# Tuning an antibody Fv against a helix-turn-helix protein

The target was a helix-turn-helix protein from Gammaproteobacteria, possibly one domain of a longer chain.

Target sequence: MTISIQKHDTVVAGLMQDILRQAQDRGWSQGELAERASVPDSSISRIKRTGRADLATLARLASAVGLRLTLVPDSDFTEKLTRGDLF

The binder was an antibody Fv, with a heavy chain (HC) and a light chain (LC), each numbered sequentially rather than by an antibody convention.

Starting design: VH: EVQLQESGAELMKPGASVKISCKATGYTITDYPMEWIKQRPGHSLEWIGEILIEAGETYYNEKVKGKVTFTADASSNTAYMQLSSLTSEDSAVYYCARADFGLAYWGQGTTLTVSS VL: DIELTQSPATLSVTPGDSVSLSCRASQSVYSFLHWYQQKSHESPRLLIKYASTLESGIPSRFSGSGSGTDFTLSINSVETEDFGVYFCQQVDNTPTTFGGGTKLDIK

Predicted structure:
């Protein structure tokens, strides 16, 4: 069973892009975001290159733009349960 | 609009050095890594390395260690790649590209020809 | 270094045909693979990010799939502007590497 491995691999890149958009909407430079999140500026540059970050770093960056990381039910999983596709 | 403008074509002799520039407009170069890519005629693309401009950190492909040096000048919003001890193997088109979850913005390419 | 093998080397098609281009990695790169198009005398153009995410401004006839070692770029109903060379790039590990390219020619 191959379930959305692409989504799992790229979730950090997607979240980081959302965080960067929030910072841009506030008129912040990368350096200003880094300062507010208490992360090195080079860490943000490295994330832009790799699409990877540890969870603590990502959480700090999200918090700086007023976002909180949380888990929600997978809509695809919920839809499959409703239709009975998982059984 | 984001644009990367590279310096013009270069005709060089073996043993010389050359410095290729990549001027950015539409964004501040310290906010993104700059990557450099080599392409020989009829061949694939080869990653040369990158610079994290704010931190001044550089990373080079081992194949070009000792041949290539990256620098940048934040005040002119320009990145540079210097190639030393040129040989015919260095004849190629050289691109700069901005790293932003993929390489969406590339310079137009700088053609370097090394001949006797 | 991670090798990317693209096949076929050349693919000749008529406009309106649908095609699939293969990129195979020597080890898993998960979903850290991008696709580019390069036309003669131009810089590469980013088409697909992270195996399957369509870059902004790229026509929806382009799509990408795969993960791990086997990746596919698909073009549904090829248009004359699509002819050129297509490269995959792995960005899982440094040095990042490119495939040898697939040339899409008009038949």
């Amino acid at each position: 069973m191959t379930i959305s491995i692409q989504k799992h691999d790229t979730v950090v890149a997607g979240l980081m892009q959302d965080i960067l958009r929030q910072a841009q909407d506030r008129g912040w430079s990368q350096g200003e975001l880094a300062e507010r999140a208490s992360v090195p500026d080079s860490s943000i540059s490295r994330i832009k290159r790799t699409g990877r970050a540890d969870l603590a770093t990502l959480a700090r960056l999200a918090s700086a733009v007023g976002l909180r990381l949380t888990l929600v039910p997978d809509s695809d999983f919920t839809e499959k349960l409703t239709r009975g596709d998982l059984f | 609009e984001v644009q990367l403008q590279e310096s013009g074509a270069e005709l060089m002799k073996p043993g010389a050095s050359v410095k290729i520039s990549c001027k950015a407009t539409g964004y501040t170069i310290t906010d993104y890594p700059m990557e450099w890519i080599k392409q020989r005629p009829g061949h694939s693309l080869e990653w040369i390395g990158e610079i994290l401009i704010e931190a001044g950190e550089t990373y080079y492909n081992e194949k070009v260690k000792g041949k290539v040096t990256f620098t940048a000048d934040a005040s002119s919003n320009t990145a540079y790649m210097q190639l030393s001890s040129l040989t015919s193997e260095d004849s190629a088109v050289y691109y700069c590209a901005r790293a932003d979850f993929g390489l969406a913005y590339w310079g137009q390419g700088t053609t370097l020809t090394v001949s006797s | 270094d991670i090798e990317l093998t693209q096949s076929p080397a050349t693919l000749s098609v008529t406009p309106g045909d649908s095609v699939s281009l293969s990129c195979r990695a020597s080890q898993s790169v998960y979903s850290f693979l991008h696709w580019y198009q390069q036309k003669s005398h131009e810089s590469p153009r980013l088409l697909i990010k992270y195996a399957s995410t369509l870059e902004s401004g790229i026509p929806s006839r382009f799509s990408g799939s795969g993960s791990g070692t086997d990746f596919t770029l698909s073009i549904n109903s090829v248009e004359t502007e699509d002819f050129g060379v297509y490269f995959c790039q792995q960005v899982d590990n440094t040095p990042t590497t490119f495939g040898g390219g697939t040339k899409l020619d008009i038949k």

The site on the target comprised helical residues A13, M16, Q17, L20, Q30, D41, S42 and S45 through T50, together with loop residues K7, D9, T10, G51 and R52.

All structures and binding effects here were computed rather than measured, and they may be mistaken. Each trial was built on the baseline, meaning the best design up to that point.

## Trial 1: HC D100H

HC D100, in CDR-H3, only grazed target K48. Compared with the baseline, D100H was predicted to reduce affinity greatly. No reliable bound pose emerged. So faint a contact does not explain the loss, though the aspartate may have shaped its loop or offered a favorable charge near the lysine.

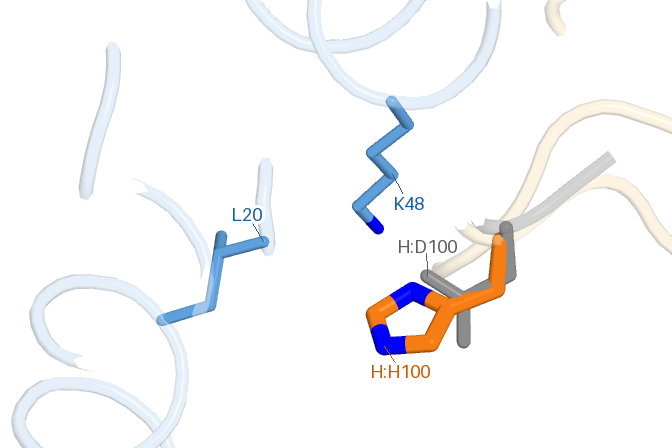
HC D100H near target L20 and K48, with the old side chain gray, the new one orange and target residues blue. These views use one predicted model apiece and draw its polar contacts as dashes; the text goes by what most predictions agree on, which may be fewer bonds.

## Trial 2: HC L52P

HC L52, in CDR-H2, lay lightly against target S42, S45 and R46. The L52P variant showed far poorer predicted binding and could not be placed confidently on the target. Proline restricts the backbone and lacks an amide hydrogen, so it may have distorted the loop.

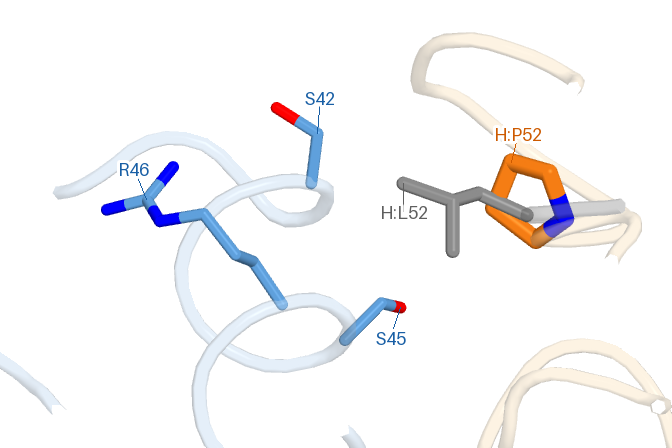
HC L52P beside target S42, S45 and R46.

## Trial 3: HC Y32N

HC Y32, in CDR-H1, packed against target K48. The binder bearing Y32N was predicted to stick far better than the baseline, and it became the new baseline.

The asparagine kept the packing and added a hydrogen bond to K48. Elsewhere, HC D31 gained a backbone hydrogen bond to target Q30, and HC E54 settled against target S42. A compact polar group probably suited the lysine better than a bulky ring and let neighboring residues approach.

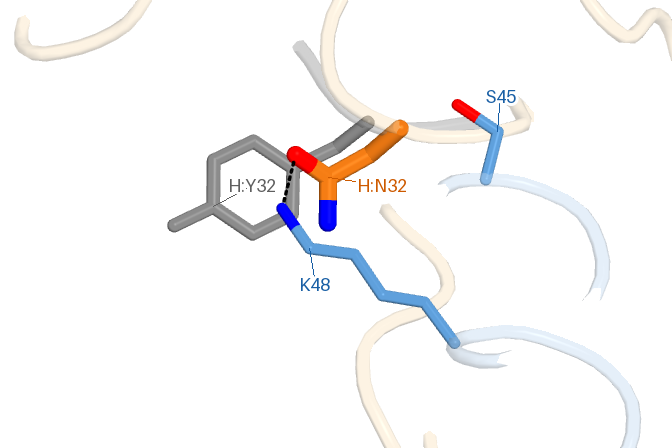
HC Y32N with target S45 and K48.

## Trial 4: HC L52S/HC F101H/LC S31Q

HC L52 packed on target R46. HC F101, in CDR-H3, nestled among target A13, M16, Q17, I47, K48 and G51, with a backbone-to-backbone hydrogen bond to K48. LC S31, in CDR-L1, packed on and hydrogen-bonded to target D9.

In predicted binding, these replacements made the binder far inferior to the baseline, with no dependable pose. Putting polar histidine in a largely hydrophobic pocket was a plausible cause, but the three effects could not be separated.

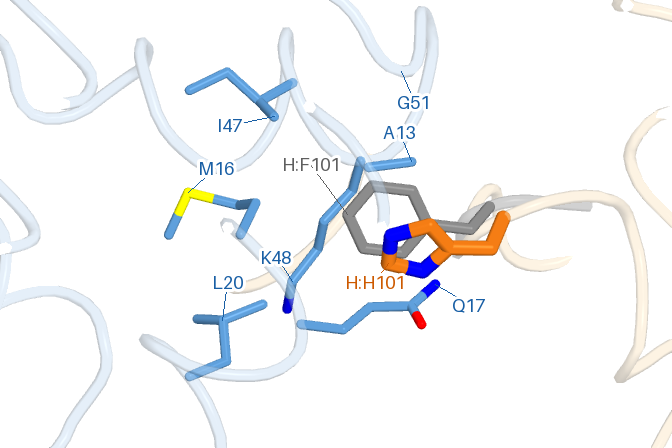
HC F101H, laid onto the earlier design's pose, among target A13, M16, Q17, L20, I47, K48 and G51.

## Trial 5: HC Y59N/LC S31Y/LC S52N

HC Y59 (CDR-H2) brushed target R46, LC S31 hydrogen-bonded to target D9, and LC S52 (CDR-L2) brushed target Q6. Per the model, the combination probably lowered affinity.

Neither asparagine kept a steady target contact, and HC E54 lost its packing on target S42. LC Y31 packed on Q6 and D9 and hydrogen-bonded to Q6, but the bonds to D9 were gone. That trade may have been unfavorable, although it was not tested alone.

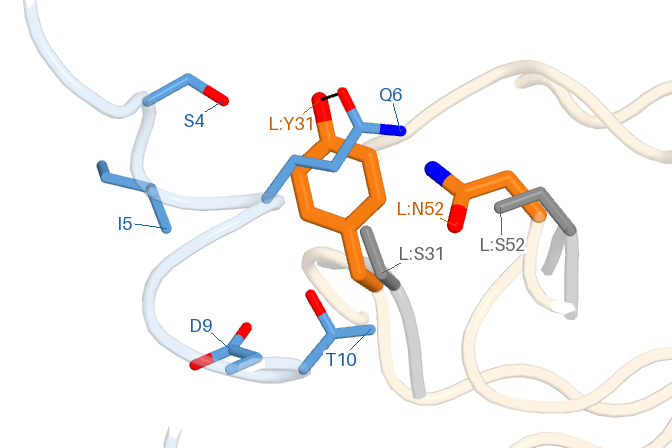
LC S31Y/S52N near target S4, I5, Q6, D9 and T10.

## Trial 6: HC E54Q/HC A55L/LC S31L

In CDR-H2, HC E54 packed on target D41 and S42 and hydrogen-bonded to target S45, while HC A55 skimmed S42. LC S31 still held target D9. Together, the replacements were predicted to reduce affinity sharply.

The variant found no convincing pose. Leucine cannot hydrogen-bond through its side chain as serine can, and it might have crowded HC position 55, but no single replacement could be blamed.

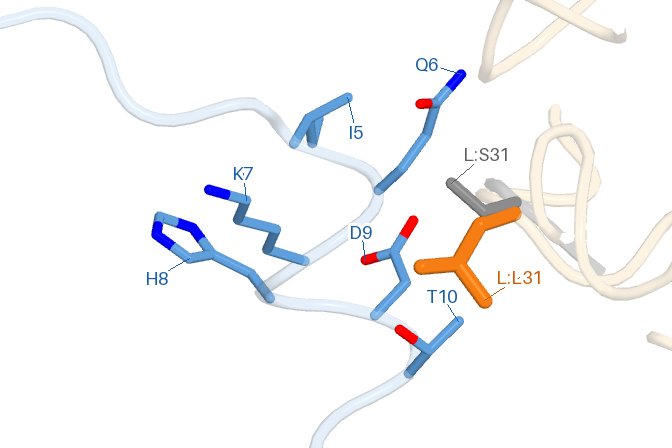
LC S31L, overlaid on the earlier design's pose, beside target I5 through T10.

## Trial 7: LC Y30N

LC Y30, in CDR-L1, made glancing contact with target D9 and R52. The Y30N variant showed essentially unchanged predicted binding and was not kept. Asparagine touched the same residues just as lightly, while HC E54 lost its packing on target S42. The ring apparently contributed little here.

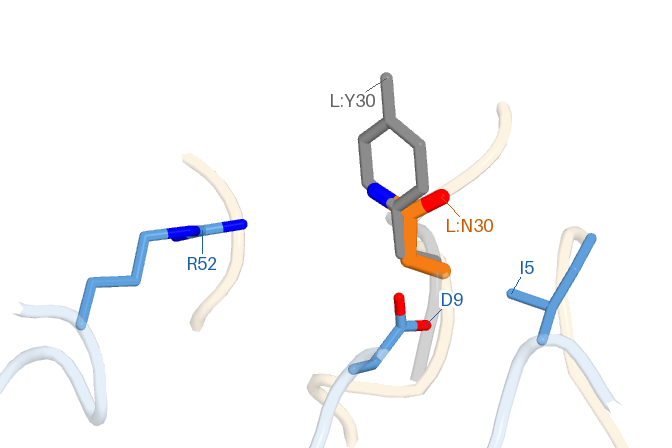
LC Y30N near target I5, D9 and R52.

## Trial 8: HC F101V

HC F101 filled the pocket bordered by target A13, M16, Q17, I47, K48 and G51. The binder bearing F101V was expected to stick far worse than the baseline, and its pose was uncertain. Valine is hydrophobic but short and branched near the backbone, so it probably could not reach the surfaces the ring had covered.

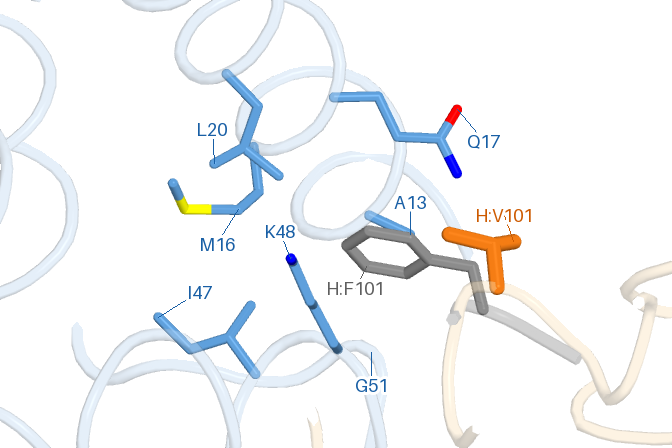
HC F101V, placed on the earlier design's pose, with target A13, M16, Q17, L20, I47, K48 and G51.

## Trial 9: HC A99N

HC A99, in CDR-H3, had marginal contact with target K48 and R49. In modelled binding, A99N made the binder superior to the baseline, and it was carried forward alongside HC Y32N.

The asparagine's own contacts stayed marginal. LC F32 gained packing on target G51, while HC E54 lost it on target S42. These shifts do not clearly explain the gain, which may have come from a subtle reseating of the loops.

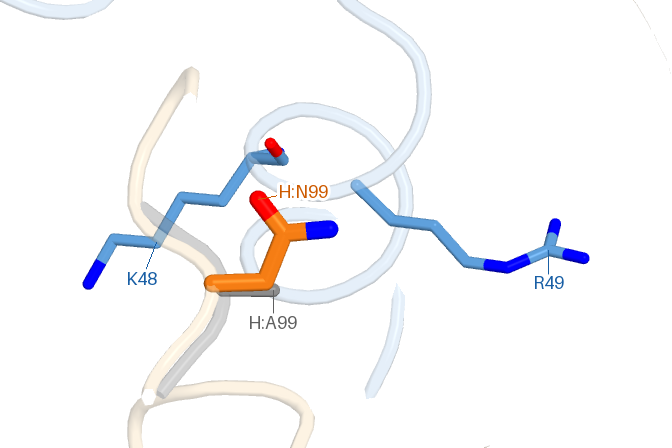
HC A99N beside target K48 and R49.

## Trial 10: HC F101L

HC F101 still occupied its pocket between target A13, M16, Q17, I47, K48 and G51. Per the model, F101L probably lowered affinity severely, leaving no trustworthy pose. Leucine reaches farther than valine, yet it did not suffice either. The pocket seemed to need the size and flat shape of phenylalanine as well as its hydrophobicity.

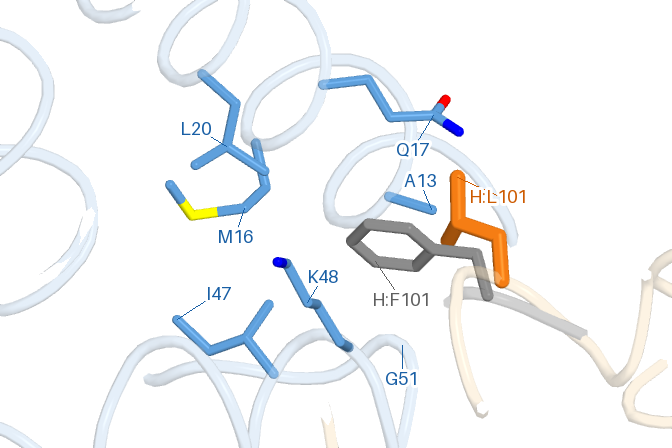
HC F101L, set on the earlier design's pose, amid target A13, M16, Q17, L20, I47, K48 and G51.

## Trial 11: LC Y30F

LC Y30 lay at the fringe of target D9 and R52. Y30F was predicted to roughly preserve affinity, so the baseline stood. The light contacts persisted without the hydroxyl. Taken with Y30N, this suggested that neither hydroxyl nor ring mattered much.

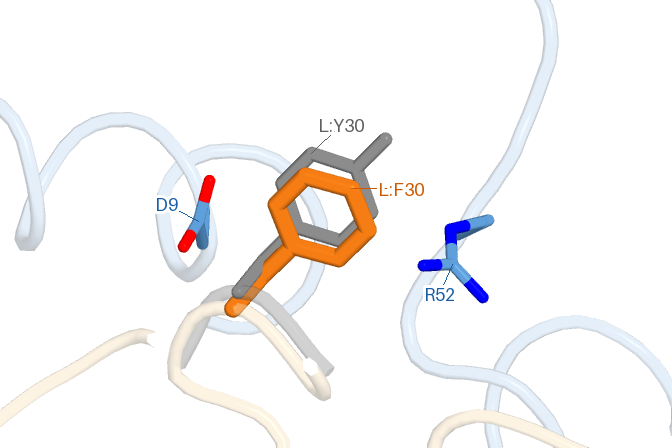
LC Y30F with target D9 and R52.

## Trial 12: HC L52E

HC L52 rested against target R46. The L52E variant showed about the same computed binding and was not adopted.

Glutamate exchanged that packing for a hydrogen bond to target S45, and HC E54 regained its packing on target S42. The changes may have balanced out. Since a charged residue was tolerated, the earlier loss with proline more likely reflected backbone geometry than a need for leucine.

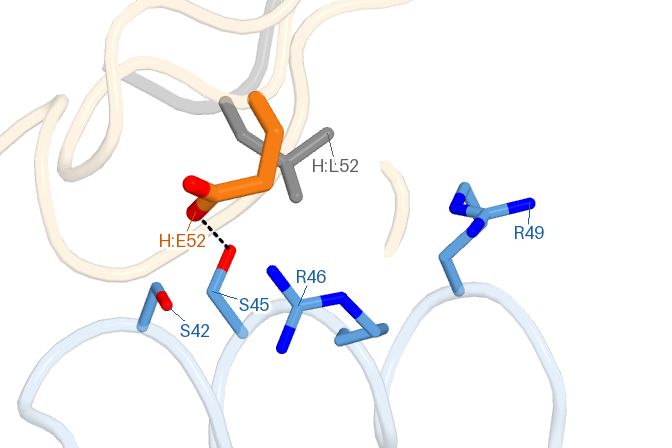
HC L52E near target S42, S45, R46 and R49.

## Trial 13: LC Y50T

LC Y50, in CDR-L2, packed on target T10 and A13. The binder bearing Y50T was predicted to stick far worse than the baseline.

Threonine reached T10 but not A13. HC P33 also lost its packing on target R49, though HC L52 gained some on target S45. The broad tyrosine ring had probably covered a patch that a short side chain could not span.

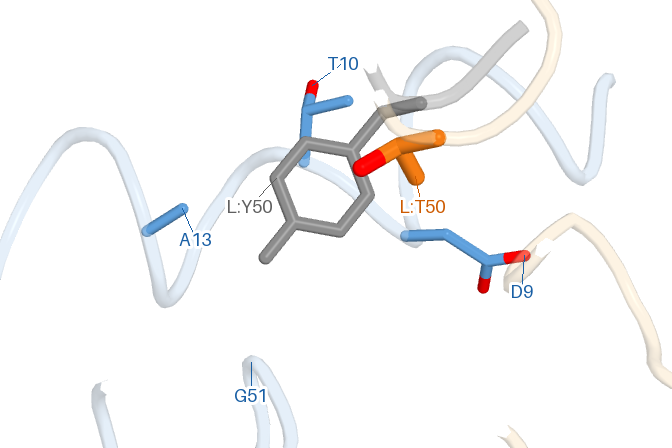
LC Y50T beside target D9, T10, A13 and G51.

## Trial 14: HC E54S/LC K49Q/LC T94I

HC E54 packed on target D41, placing two negative charges close together. LC K49, a framework residue, grazed target Q17, and LC T94, in CDR-L3, hydrogen-bonded to target R49. In predicted binding, the set made the binder superior to the baseline, and all three replacements were kept.

HC S54 only skimmed target D41, S42 and S45. LC Q49 formed a hydrogen bond to Q17, whereas LC I94 gave up the bond to R49. HC L52 gained packing on S45, and HC D31 now lay near the like charge of D41. Removing the glutamate's repulsion and pairing two glutamine amides could both have helped, but neither was isolated.

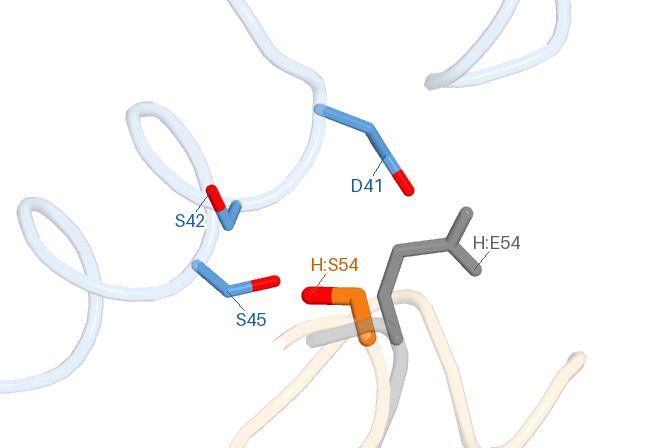
HC E54S with target D41, S42 and S45.

## Trial 15: LC Y50S

LC Y50 still lay across target T10 and A13. Per the model, Y50S probably lowered affinity by a wide margin.

Serine scarcely reached T10. LC Y30 lost packing on target D9, LC Q49 its hydrogen bond to target Q17, and LC D92 its backbone hydrogen bond to target R52. As with threonine, keeping a hydroxyl did not compensate for the ring, which may have steadied the surrounding interface.

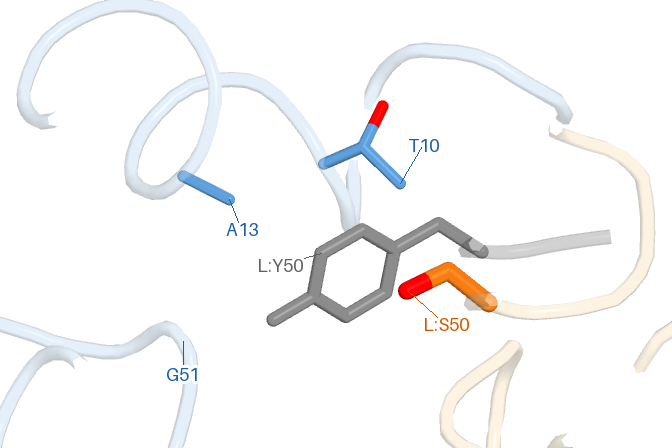
LC Y50S near target T10, A13 and G51.

## Trial 16: LC D92A

LC D92, in CDR-L3, held target R52 through a salt bridge and a backbone hydrogen bond. D92A was predicted to reduce affinity relative to the baseline. The backbone bond survived, but the salt bridge vanished, as did the packing of HC L52 on target S45. The lost charge pair was the likeliest cause.

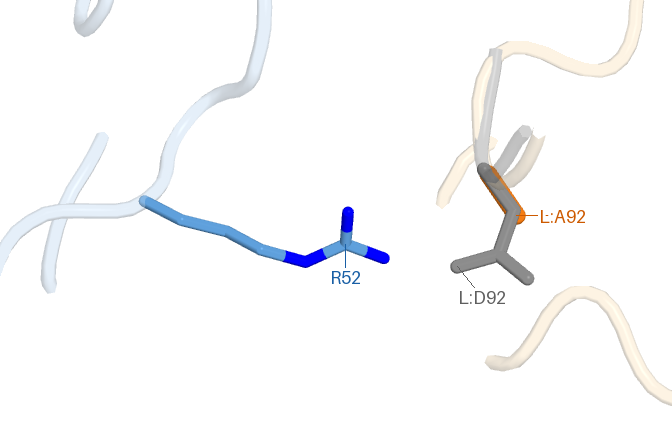
LC D92A facing target R52.

## Trial 17: LC S52D

LC S52 had only a faint contact with target K7. The S52D variant showed about equal predicted binding and was not retained.

Aspartate packed on K7 and formed a salt bridge with it, and LC F32 gained packing on target T10. The extra contacts brought no clear benefit, perhaps because a charge pair at the rim of an interface competes with water.

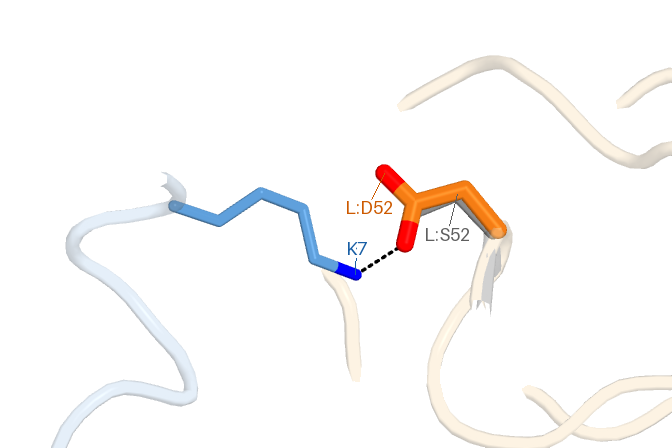
LC S52D beside target K7.

## What the predictions favor for this target

The best design came from trial 14 and carried HC Y32N/E54S/A99N and LC K49Q/T94I. It was predicted to bind far better than the starting design, with a confidently modelled interface.

Final design: VH: EVQLQESGAELMKPGASVKISCKATGYTITDNPMEWIKQRPGHSLEWIGEILISAGETYYNEKVKGKVTFTADASSNTAYMQLSSLTSEDSAVYYCARNDFGLAYWGQGTTLTVSS VL: DIELTQSPATLSVTPGDSVSLSCRASQSVYSFLHWYQQKSHESPRLLIQYASTLESGIPSRFSGSGSGTDFTLSINSVETEDFGVYFCQQVDNIPTTFGGGTKLDIK

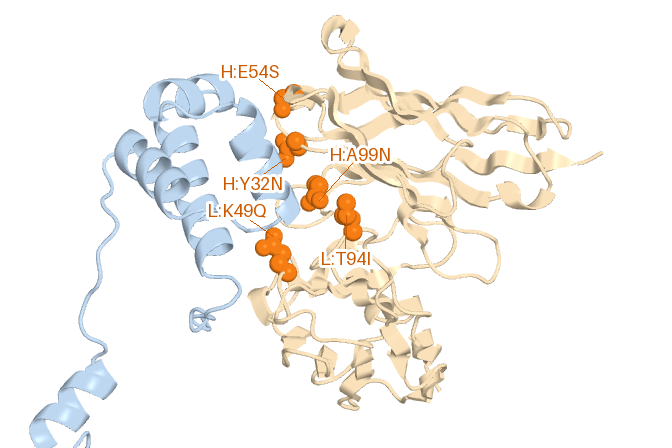
The final complex, with the target pale blue, the binder pale orange and side chains that differ from the start as orange spheres.

The predictions favor two aromatic anchors: phenylalanine at HC 101, in the pocket around target A13, M16, L20 and I47, and tyrosine at LC 50, across target T10 and A13. Every smaller residue tried alone at either position was very costly.

Around these anchors, they favor asparagine at HC 32 to hydrogen-bond with target K48, asparagine at HC 99 for less evident reasons, and aspartate at LC 92 opposite target R52. HC E50 and E57 formed salt bridges with target R49 and R46, but were never varied. Serine at HC 54 near target D41, glutamine at LC 49 facing target Q17 and isoleucine at LC 94 were supported only as a set. Serine at LC 31 seems worth keeping for target D9, although it was only ever replaced in combinations.

The predictions argue against proline at HC 52 and histidine in place of HC D100, even though both positions had only light contacts when tested. LC 30 tolerated asparagine or phenylalanine, and HC 52 and LC 52 each tolerated an acidic residue, but none of these improved predicted binding.